# Mutating a minibinder against a UspA domain-containing protein

The target is a UspA domain-containing protein from a Chloroflexota bacterium.

Target sequence: MKYSRVMCLVRGDDSDKEAIDTAVSLLSNNNRSLQLVYVIVVDRRFPLDAPNPSQYRKGESVLRDAEFATGLRGGVRGSILQSRSIGPVLVREALDYSAEVIVASVKILSTLNARAIDSDAEYLMANAPCAVVLVRESVRGFETASMQLEQNILLRANDDD

Starting binder: RPRRFRFSIRPLSKKRLAAYFELGGKFYIIAFRSDSDDSPKDKIRRAREAIEEFAEALGFSASIDDGEADVEFR

Predicted complex (target, then binder):
Amino acid sequence: MKYSRVMCLVRGDDSDKEAIDTAVSLLSNNNRSLQLVYVIVVDRRFPLDAPNPSQYRKGESVLRDAEFATGLRGGVRGSILQSRSIGPVLVREALDYSAEVIVASVKILSTLNARAIDSDAEYLMANAPCAVVLVRESVRGFETASMQLEQNILLRANDDD
Amino acid sequence: RPRRFRFSIRPLSKKRLAAYFELGGKFYIIAFRSDSDDSPKDKIRRAREAIEEFAEALGFSASIDDGEADVEFR
Repeated sequence: MKYSRVMCLVRGDDSDKEAIDTAVSLLSNNNRSLQLVYVIVVDRRFPLDAPNPSQYRKGESVLRDAEFATGLRGGVRGSILQSRSIGPVLVREALDYSAEVIVASVKILSTLNARAIDSDAEYLMANAPCAVVLVRESVRGFETASMQLEQNILLRANDDD
Repeated sequence: RPRRFRFSIRPLSKKRLAAYFELGGKFYIIAFRSDSDDSPKDKIRRAREAIEEFAEALGFSASIDDGEADVEFR
């Protein structure tokens, strides 16, 4: 499944590798673009439009490194957004960009439960105007526990066939 | 030796499904459009098709159709 307009969240941490690689792999061969998005999260103690020059400079550096990591010669751009929450601003940006898919890394909040994911990921799955792809590296303990839970559900479903 | 490919699905709304699976040492959750009140079997088939297309985009072989579906009911 290949896409012409892919939007990828870039966080500025080690999870960016998996998200960027996945986003690049989903690009069509022709007539395609990739938008890399960095979000400055503004604490509720400050106005939403408060100047944040240190975070803006960080965002520029993160986006520059991410553009290089794509290995693409063109059709890649970075955007820095400022918001209270990552999920909602990504949904709005996806509408404005006409994104066909949003790619993001996902934080698993428990190694024993794959459904215990971060709130921004839950928001994207529920509210995105397009397809969503969430990714992370597998971990041994998480894989085992998550598959055991899903297998129990599978056994009940197969018995009904 | 080949292992059974495993995935689970989660209905998100009348028009969206999520599929959960591991592929190539990474954990993926993909959310995509689904027809509204498809039967459980049709939801499983749609999710398998979406995962196969996704895996092909990532450069994996078609061997992922060896698996059985895990179904999450909520």

All structures and binding effects here are computed predictions, not measurements.

## Step 1: R16A/E68H

Binder Arg16, on strand 2, hydrogen-bonds to the backbone of target Met125, Ala128 and Cys130, while binder Glu68 lies in a loop with no lasting target contact. R16A/E68H yields a much looser predicted binder. Neither new residue engages the target, the binder shifts, and its Arg10 loses a salt bridge to target Glu122. Removing arginine's hydrogen-bond donors is a plausible cause, though the mutations are not tested separately.

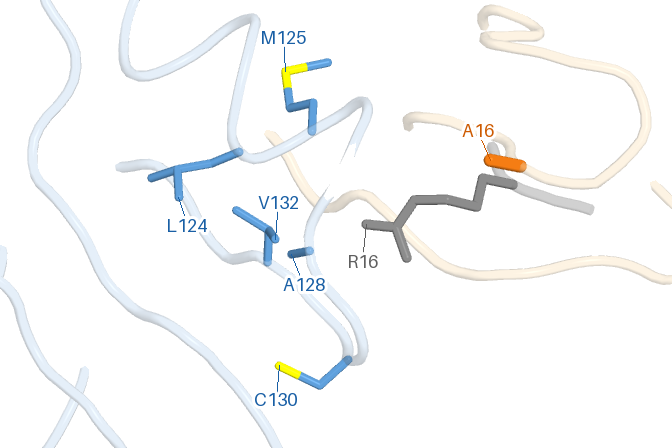
R16A near target Met125, Ala128 and Cys130, with the old side chain gray, the new one orange and target residues blue. Throughout, dashed lines are the polar contacts of just the one model drawn; the description keeps to bonds found in a majority of the models.

## Step 2: F27H

Binder Phe27, on strand 3, rests against target Ile108 and Arg136, and its backbone bonds to Arg136 and Ser138. The complex bearing F27H is likely far looser than with the running best. The model cannot place this variant reliably. Histidine is smaller and more polar, which suggests that the site needs a large nonpolar surface.

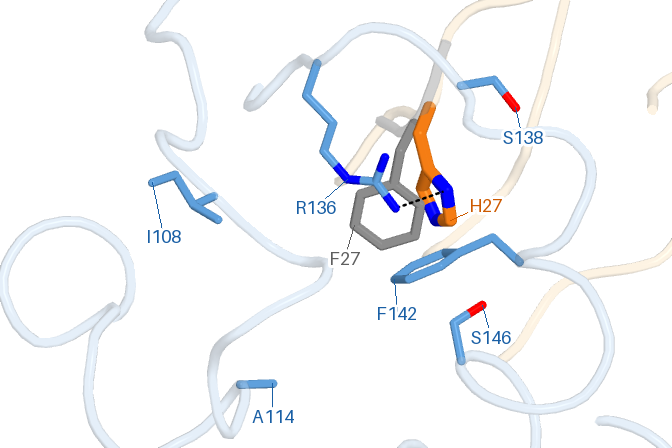
F27H with target Ile108, Arg136 and Ser138.

## Step 3: G25K

Binder Gly25, in the loop before strand 3, forms backbone hydrogen bonds with target Ser138. The short version for G25K: likely better binding. Lys25 keeps those bonds and adds no lasting contact, so the interface does not explain the gain. G25K is carried forward.

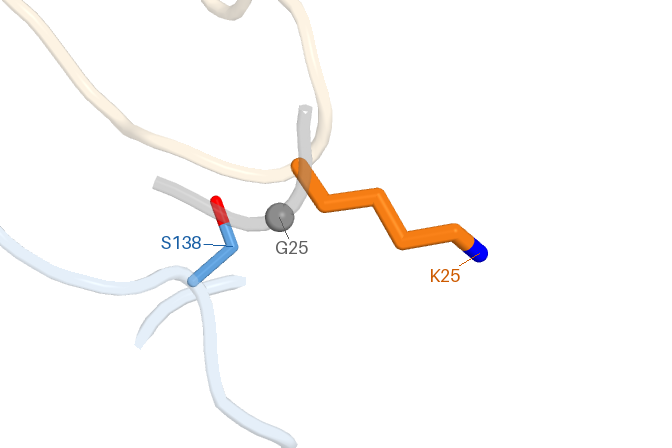
G25K beside target Ser138.

## Step 4: R4L/E53L

Binder Arg4 is a loop residue without a stable target partner, while Glu53, on the binder's helix, touches target Met1 and shares a backbone hydrogen bond with it. Per the model, binding after R4L/E53L moves sharply downward from the running best. No dependable complex emerges. Replacing charged side chains with leucine could disturb the binder's fold or its fit, but neither mutation can be singled out.

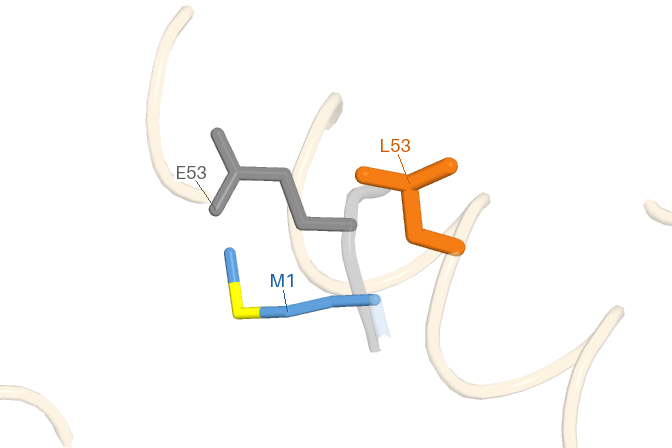
E53L beside target Met1.

## Step 5: K26M/A31V

On binder strand 3, Lys26 lies against target Glu18 and Val135 and forms a salt bridge with Glu18. Binder Ala31 touches target Met125 and pairs with the backbone of Val132. Predicted affinity after K26M/A31V stands above that of the running best.

Met26 gives up the salt bridge but keeps both neighbors, reaches target Glu137 and bonds through its backbone to Ser138. Val31 adds side-chain contact with target Val132. The binder shifts, bringing its Ile29, Phe54 and Leu58 against target Met125, Met1 and Ser25, respectively. Broader nonpolar packing may outweigh the lost ion pair, although the credit belongs to the mutations jointly. Both are carried forward.

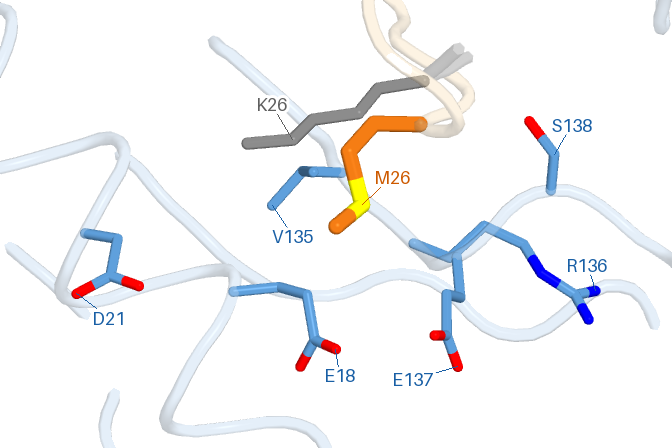
K26M among target Glu18, Val135, Glu137 and Ser138.

## Step 6: L58M/R74S

Leu58, on the binder's helix, touches target Ser25, while the binder's terminal Arg74 now has no persistent partner. Under L58M/R74S, the interface is expected to become neither stronger nor weaker. Met58 also reaches target Thr22, and Ser74 stays free. The helix position seems to accept either nonpolar chain, and the running best is unchanged.

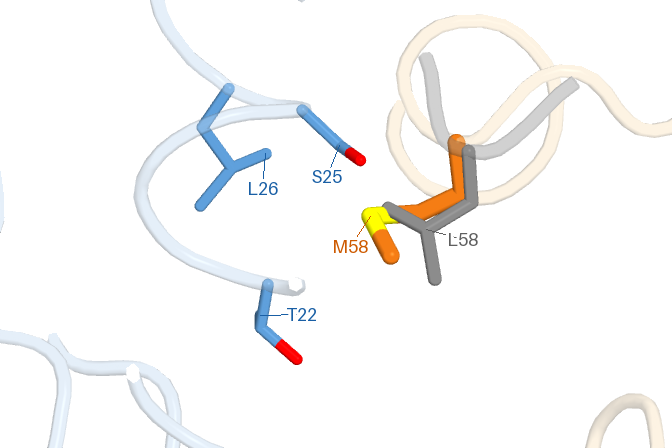
L58M near target Thr22, Ser25 and Leu26.

## Step 7: F21L/A57V

Binder Phe21, on strand 2, makes no regular target contact, while Ala57, on the helix, sits against target Lys2 and bonds to it through the backbone. F21L/A57V yields a far looser predicted binder, with no trustworthy placement. Branched valine may crowd the interface and strain the helix, or losing the ring may unsettle the binder's fold.

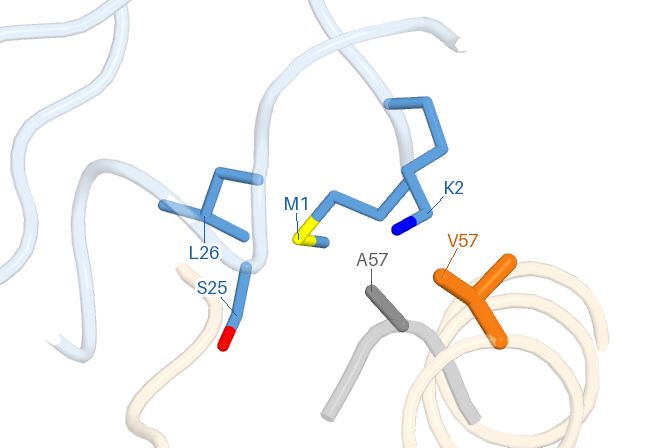
A57V laid onto the earlier design's pose, near target Met1, Lys2, Ser25 and Leu26.

## Step 8: K25G/I30L

Binder Lys25 bonds through its backbone to target Ser138, and Ile30, on binder strand 3, lies against target Val133. The complex bearing K25G/I30L is likely no different from the running best. Both contacts survive, and neither mutation is kept. Since glycine returns without evident cost, either Leu30 compensates or lysine's earlier advantage depends on context.

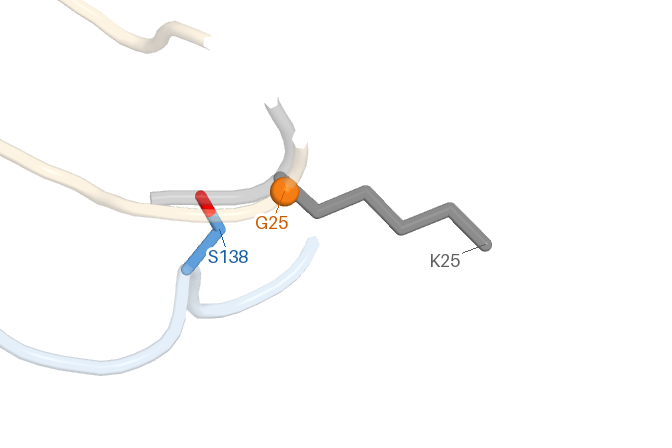
K25G beside target Ser138.

## Step 9: S8L

Binder Ser8, on strand 1, only grazes target Ile153. The short version for S8L: likely no change in binding. Leu8 brushes target Ser146 instead, and binder Met26 loses its bond to Ser138. The leucine probably buries too little surface to help, and it is not kept.

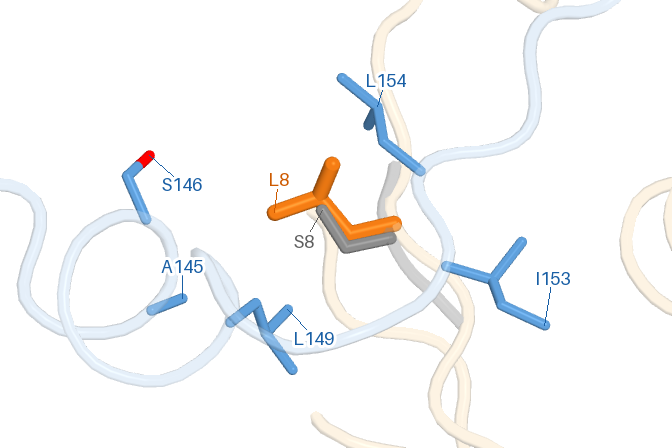
S8L near target Ser146 and Ile153.

## Step 10: Y28F

Binder Tyr28, on strand 3, rests on target Val135. Per the model, binding after Y28F moves steeply downward from the running best. Phe28 still touches Val135, but the binder shifts and its Arg16 loses the bond to target Cys130. The missing hydroxyl has no identified target partner, so the contacts leave the size of the drop unexplained.

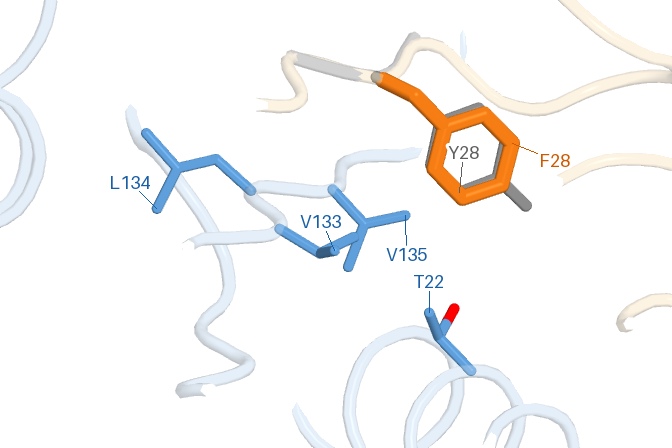
Y28F with target Thr22, Val133 and Val135.

## Step 11: S8L/F27L

Binder Ser8 skims target Ile153, while binder Phe27 now leans on target Arg136 and keeps its backbone bonds to Arg136 and Ser138. Predicted affinity after S8L/F27L stands below that of the running best. Leu8 meets target Glu150 and Leu27 gains Phe142, but the binder shifts. Its residues 25 to 27 lose hydrogen bonds to target Ser138, and Arg16 releases target Cys130. Because S8L alone is neutral, F27L is the likelier cause.

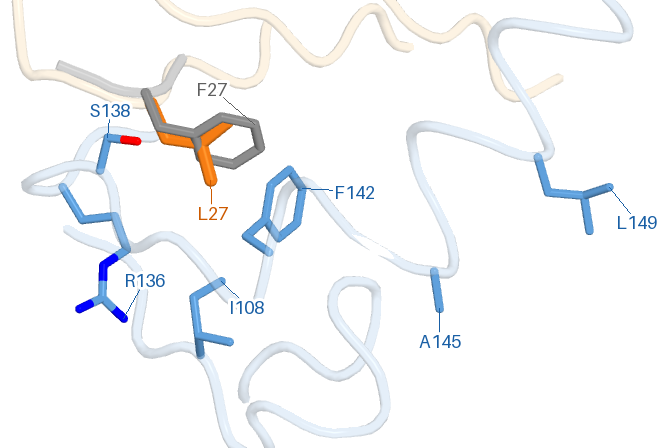
F27L near target Arg136, Ser138 and Phe142.

## Step 12: K14P/S36A

Binder Lys14 and Ser36 both sit in loops without sustained target contact. Under K14P/S36A, the modelled interface becomes neither stronger nor weaker. The new residues also stay free, while a shift brings binder Ile9 to target Leu154 and breaks the bond from binder Arg16 to target Cys130. That bond alone therefore seems dispensable. The running best stays.

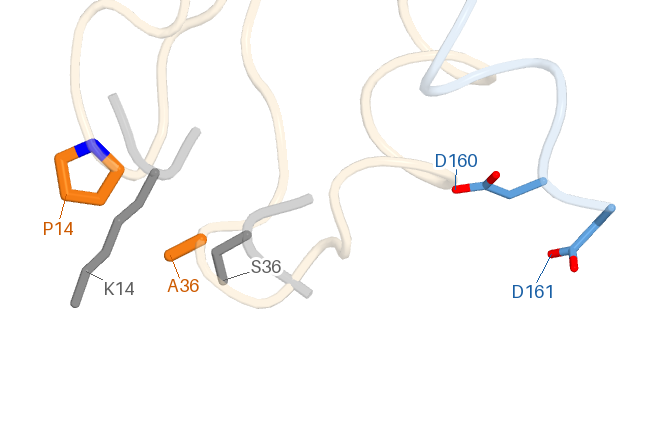
K14P and S36A with target Asp160 and Asp161.

## Step 13: F27L

Binder Phe27, which lies on target Arg136 and bonds to Arg136 and Ser138, now changes alone. F27L yields a looser predicted binder. Leu27 holds on to Arg136, but the binder shifts and the same bonds to target Ser138 and Cys130 disappear as in step 11. Hydrophobicity alone seems insufficient, and the broad, flat ring may help seat the strand.

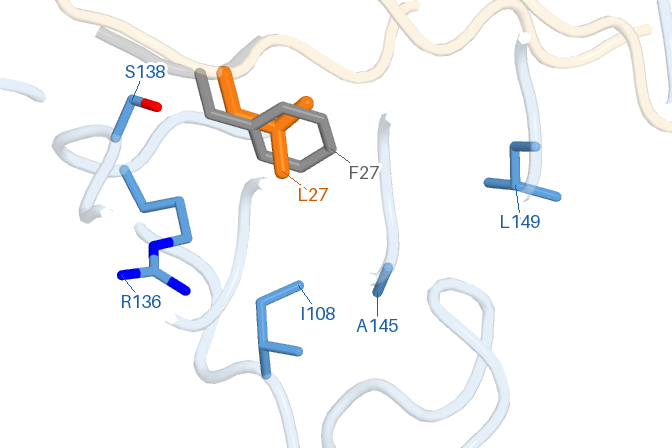
F27L with target Ile108, Arg136 and Ser138.

## Step 14: Y28H/E53A

Binder Tyr28 contacts target Val135, and binder Glu53 contacts target Met1. The complex bearing Y28H/E53A is likely much looser than with the running best. Its arrangement is too uncertain to read contacts from. The result fits a need for tyrosine at position 28, but losing Glu53 may also contribute.

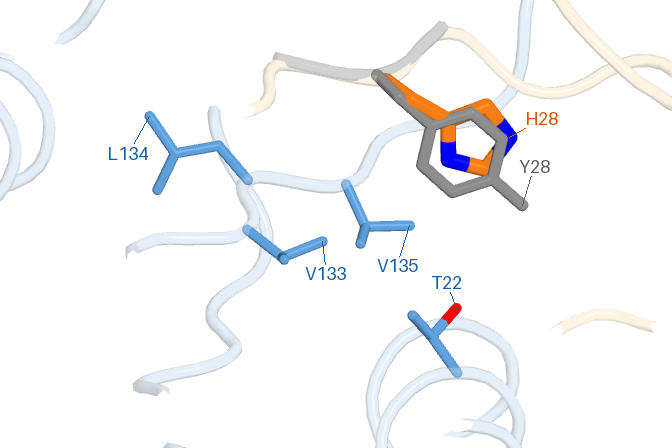
Y28H near target Thr22, Val133 and Val135.

## Step 15: A55L

Ala55, on the binder's helix, has no consistent contact with the target. The short version for A55L: likely much worse binding. Leu55 makes no contact either, yet the binder moves, and its Arg16, Ile30 and Leu58 part from target Cys130, Val133 and Ser25, respectively. The larger side chain may disturb packing within the binder and so displace the interface.

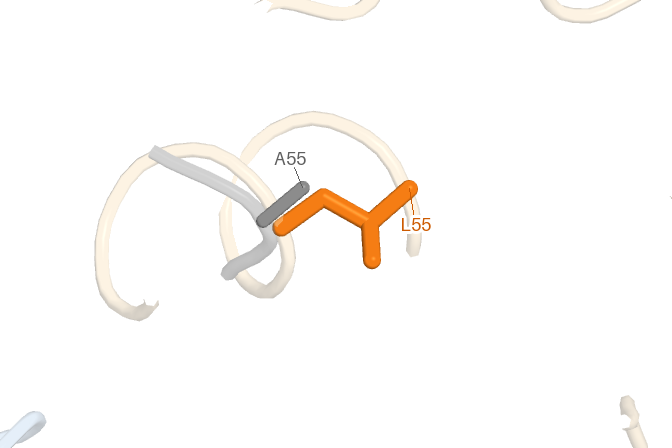
A55L, with no target residue close enough to be drawn.

## Step 16: I9V/E22I

Binder Ile9, on strand 1, brushes target Ile153, while Glu22, on binder strand 2, lightly touches target Ser138 and Phe142 through Thr144. Per the model, binding after I9V/E22I moves neither up nor down. Val9 loses contact, Ile22 grazes only Ser138, and a shift costs binder Lys25 and Met26 hydrogen bonds to that serine. These peripheral contacts appear to contribute little, and neither mutation is kept.

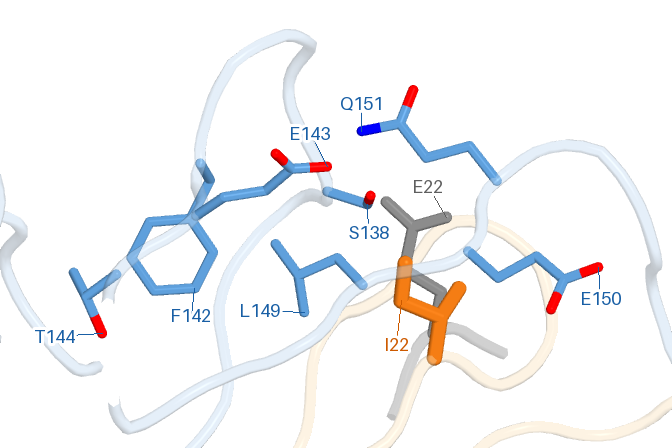
E22I near target Ser138, Phe142, Glu143 and Thr144.

## Step 17: E22A/F27K

Binder Glu22 makes glancing contacts around target Ser138 and Phe142, while binder Phe27 lies on target Arg136 and bonds to it and Ser138. Predicted affinity after E22A/F27K stands far below that of the running best. The model finds no convincing binding mode. Position 22 tolerates isoleucine, so suspicion falls on Lys27, which replaces the ring with a positive charge near target Arg136, though it is not tested alone.

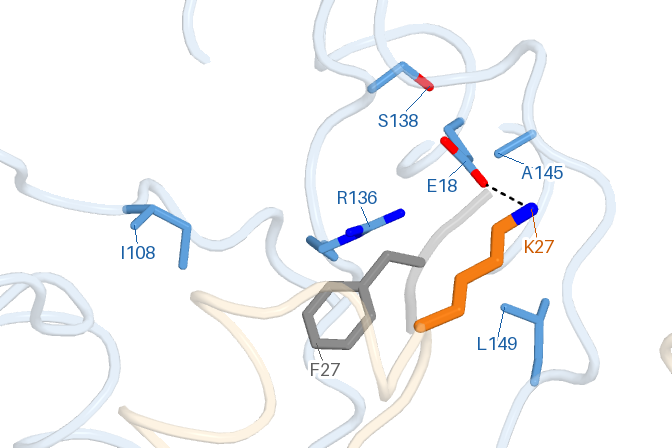
F27K near target Ile108, Arg136 and Ser138.

## Step 18: R1H

Arg1, at the binder's N-terminus, has no enduring target contact. Under R1H, the interface is expected to become neither stronger nor weaker. His1 is equally uninvolved, which probably accounts for the tolerance, and the running best stays.

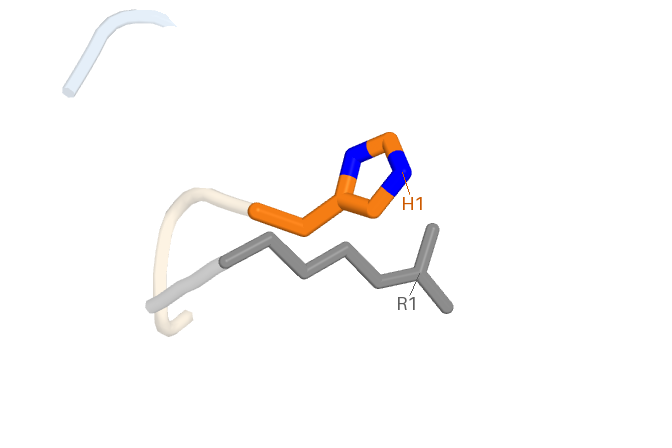
R1H, with no target residue near enough to be shown.

## The final design

The overall best comes from step 5 and carries G25K/K26M/A31V. It is predicted to bind better than the starting design, with a confidently modelled interface.

Final binder: RPRRFRFSIRPLSKKRLAAYFELGKMFYIIVFRSDSDDSPKDKIRRAREAIEEFAEALGFSASIDDGEADVEFR

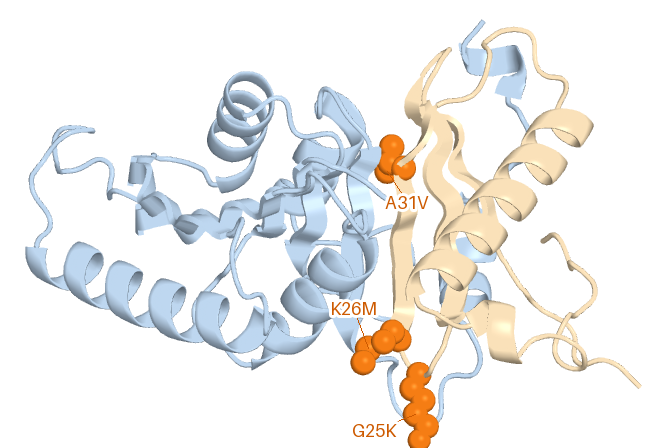
The whole final complex, with the target pale blue, the binder pale orange and side chains that differ from the start as orange spheres.

## What this target wants from a binder

The predictions favor a binder strand that pairs with the target's strand, joining binder Phe27, Ile29 and Val31 to the backbone of target Arg136, Leu134 and Val132. Along it, they favor phenylalanine at 27, tyrosine at 28, and aliphatic chains at 29 and 30, with isoleucine or leucine serving at 30. Met26 and Val31 are favored as a pair, and Lys25 more tentatively.

Beside this strand, the favored design keeps Arg16 donating hydrogen bonds to the target backbone around Met125 and Ala128, and Arg10 paired with target Glu122. Its helix presents Phe54 and leucine or methionine at 58 to the target surface around Thr22, Ser25 and Leu26.

The predictions argue against replacing Phe27, removing the Tyr28 hydroxyl or enlarging Ala55, even though Ala55 does not touch the target. Arg16, Glu53 and Ala57 are also safer left alone, though that evidence comes from paired mutations. Changes tried at binder positions 1, 8, 9, 14, 36 and 74 appear tolerated but bring no predicted gain.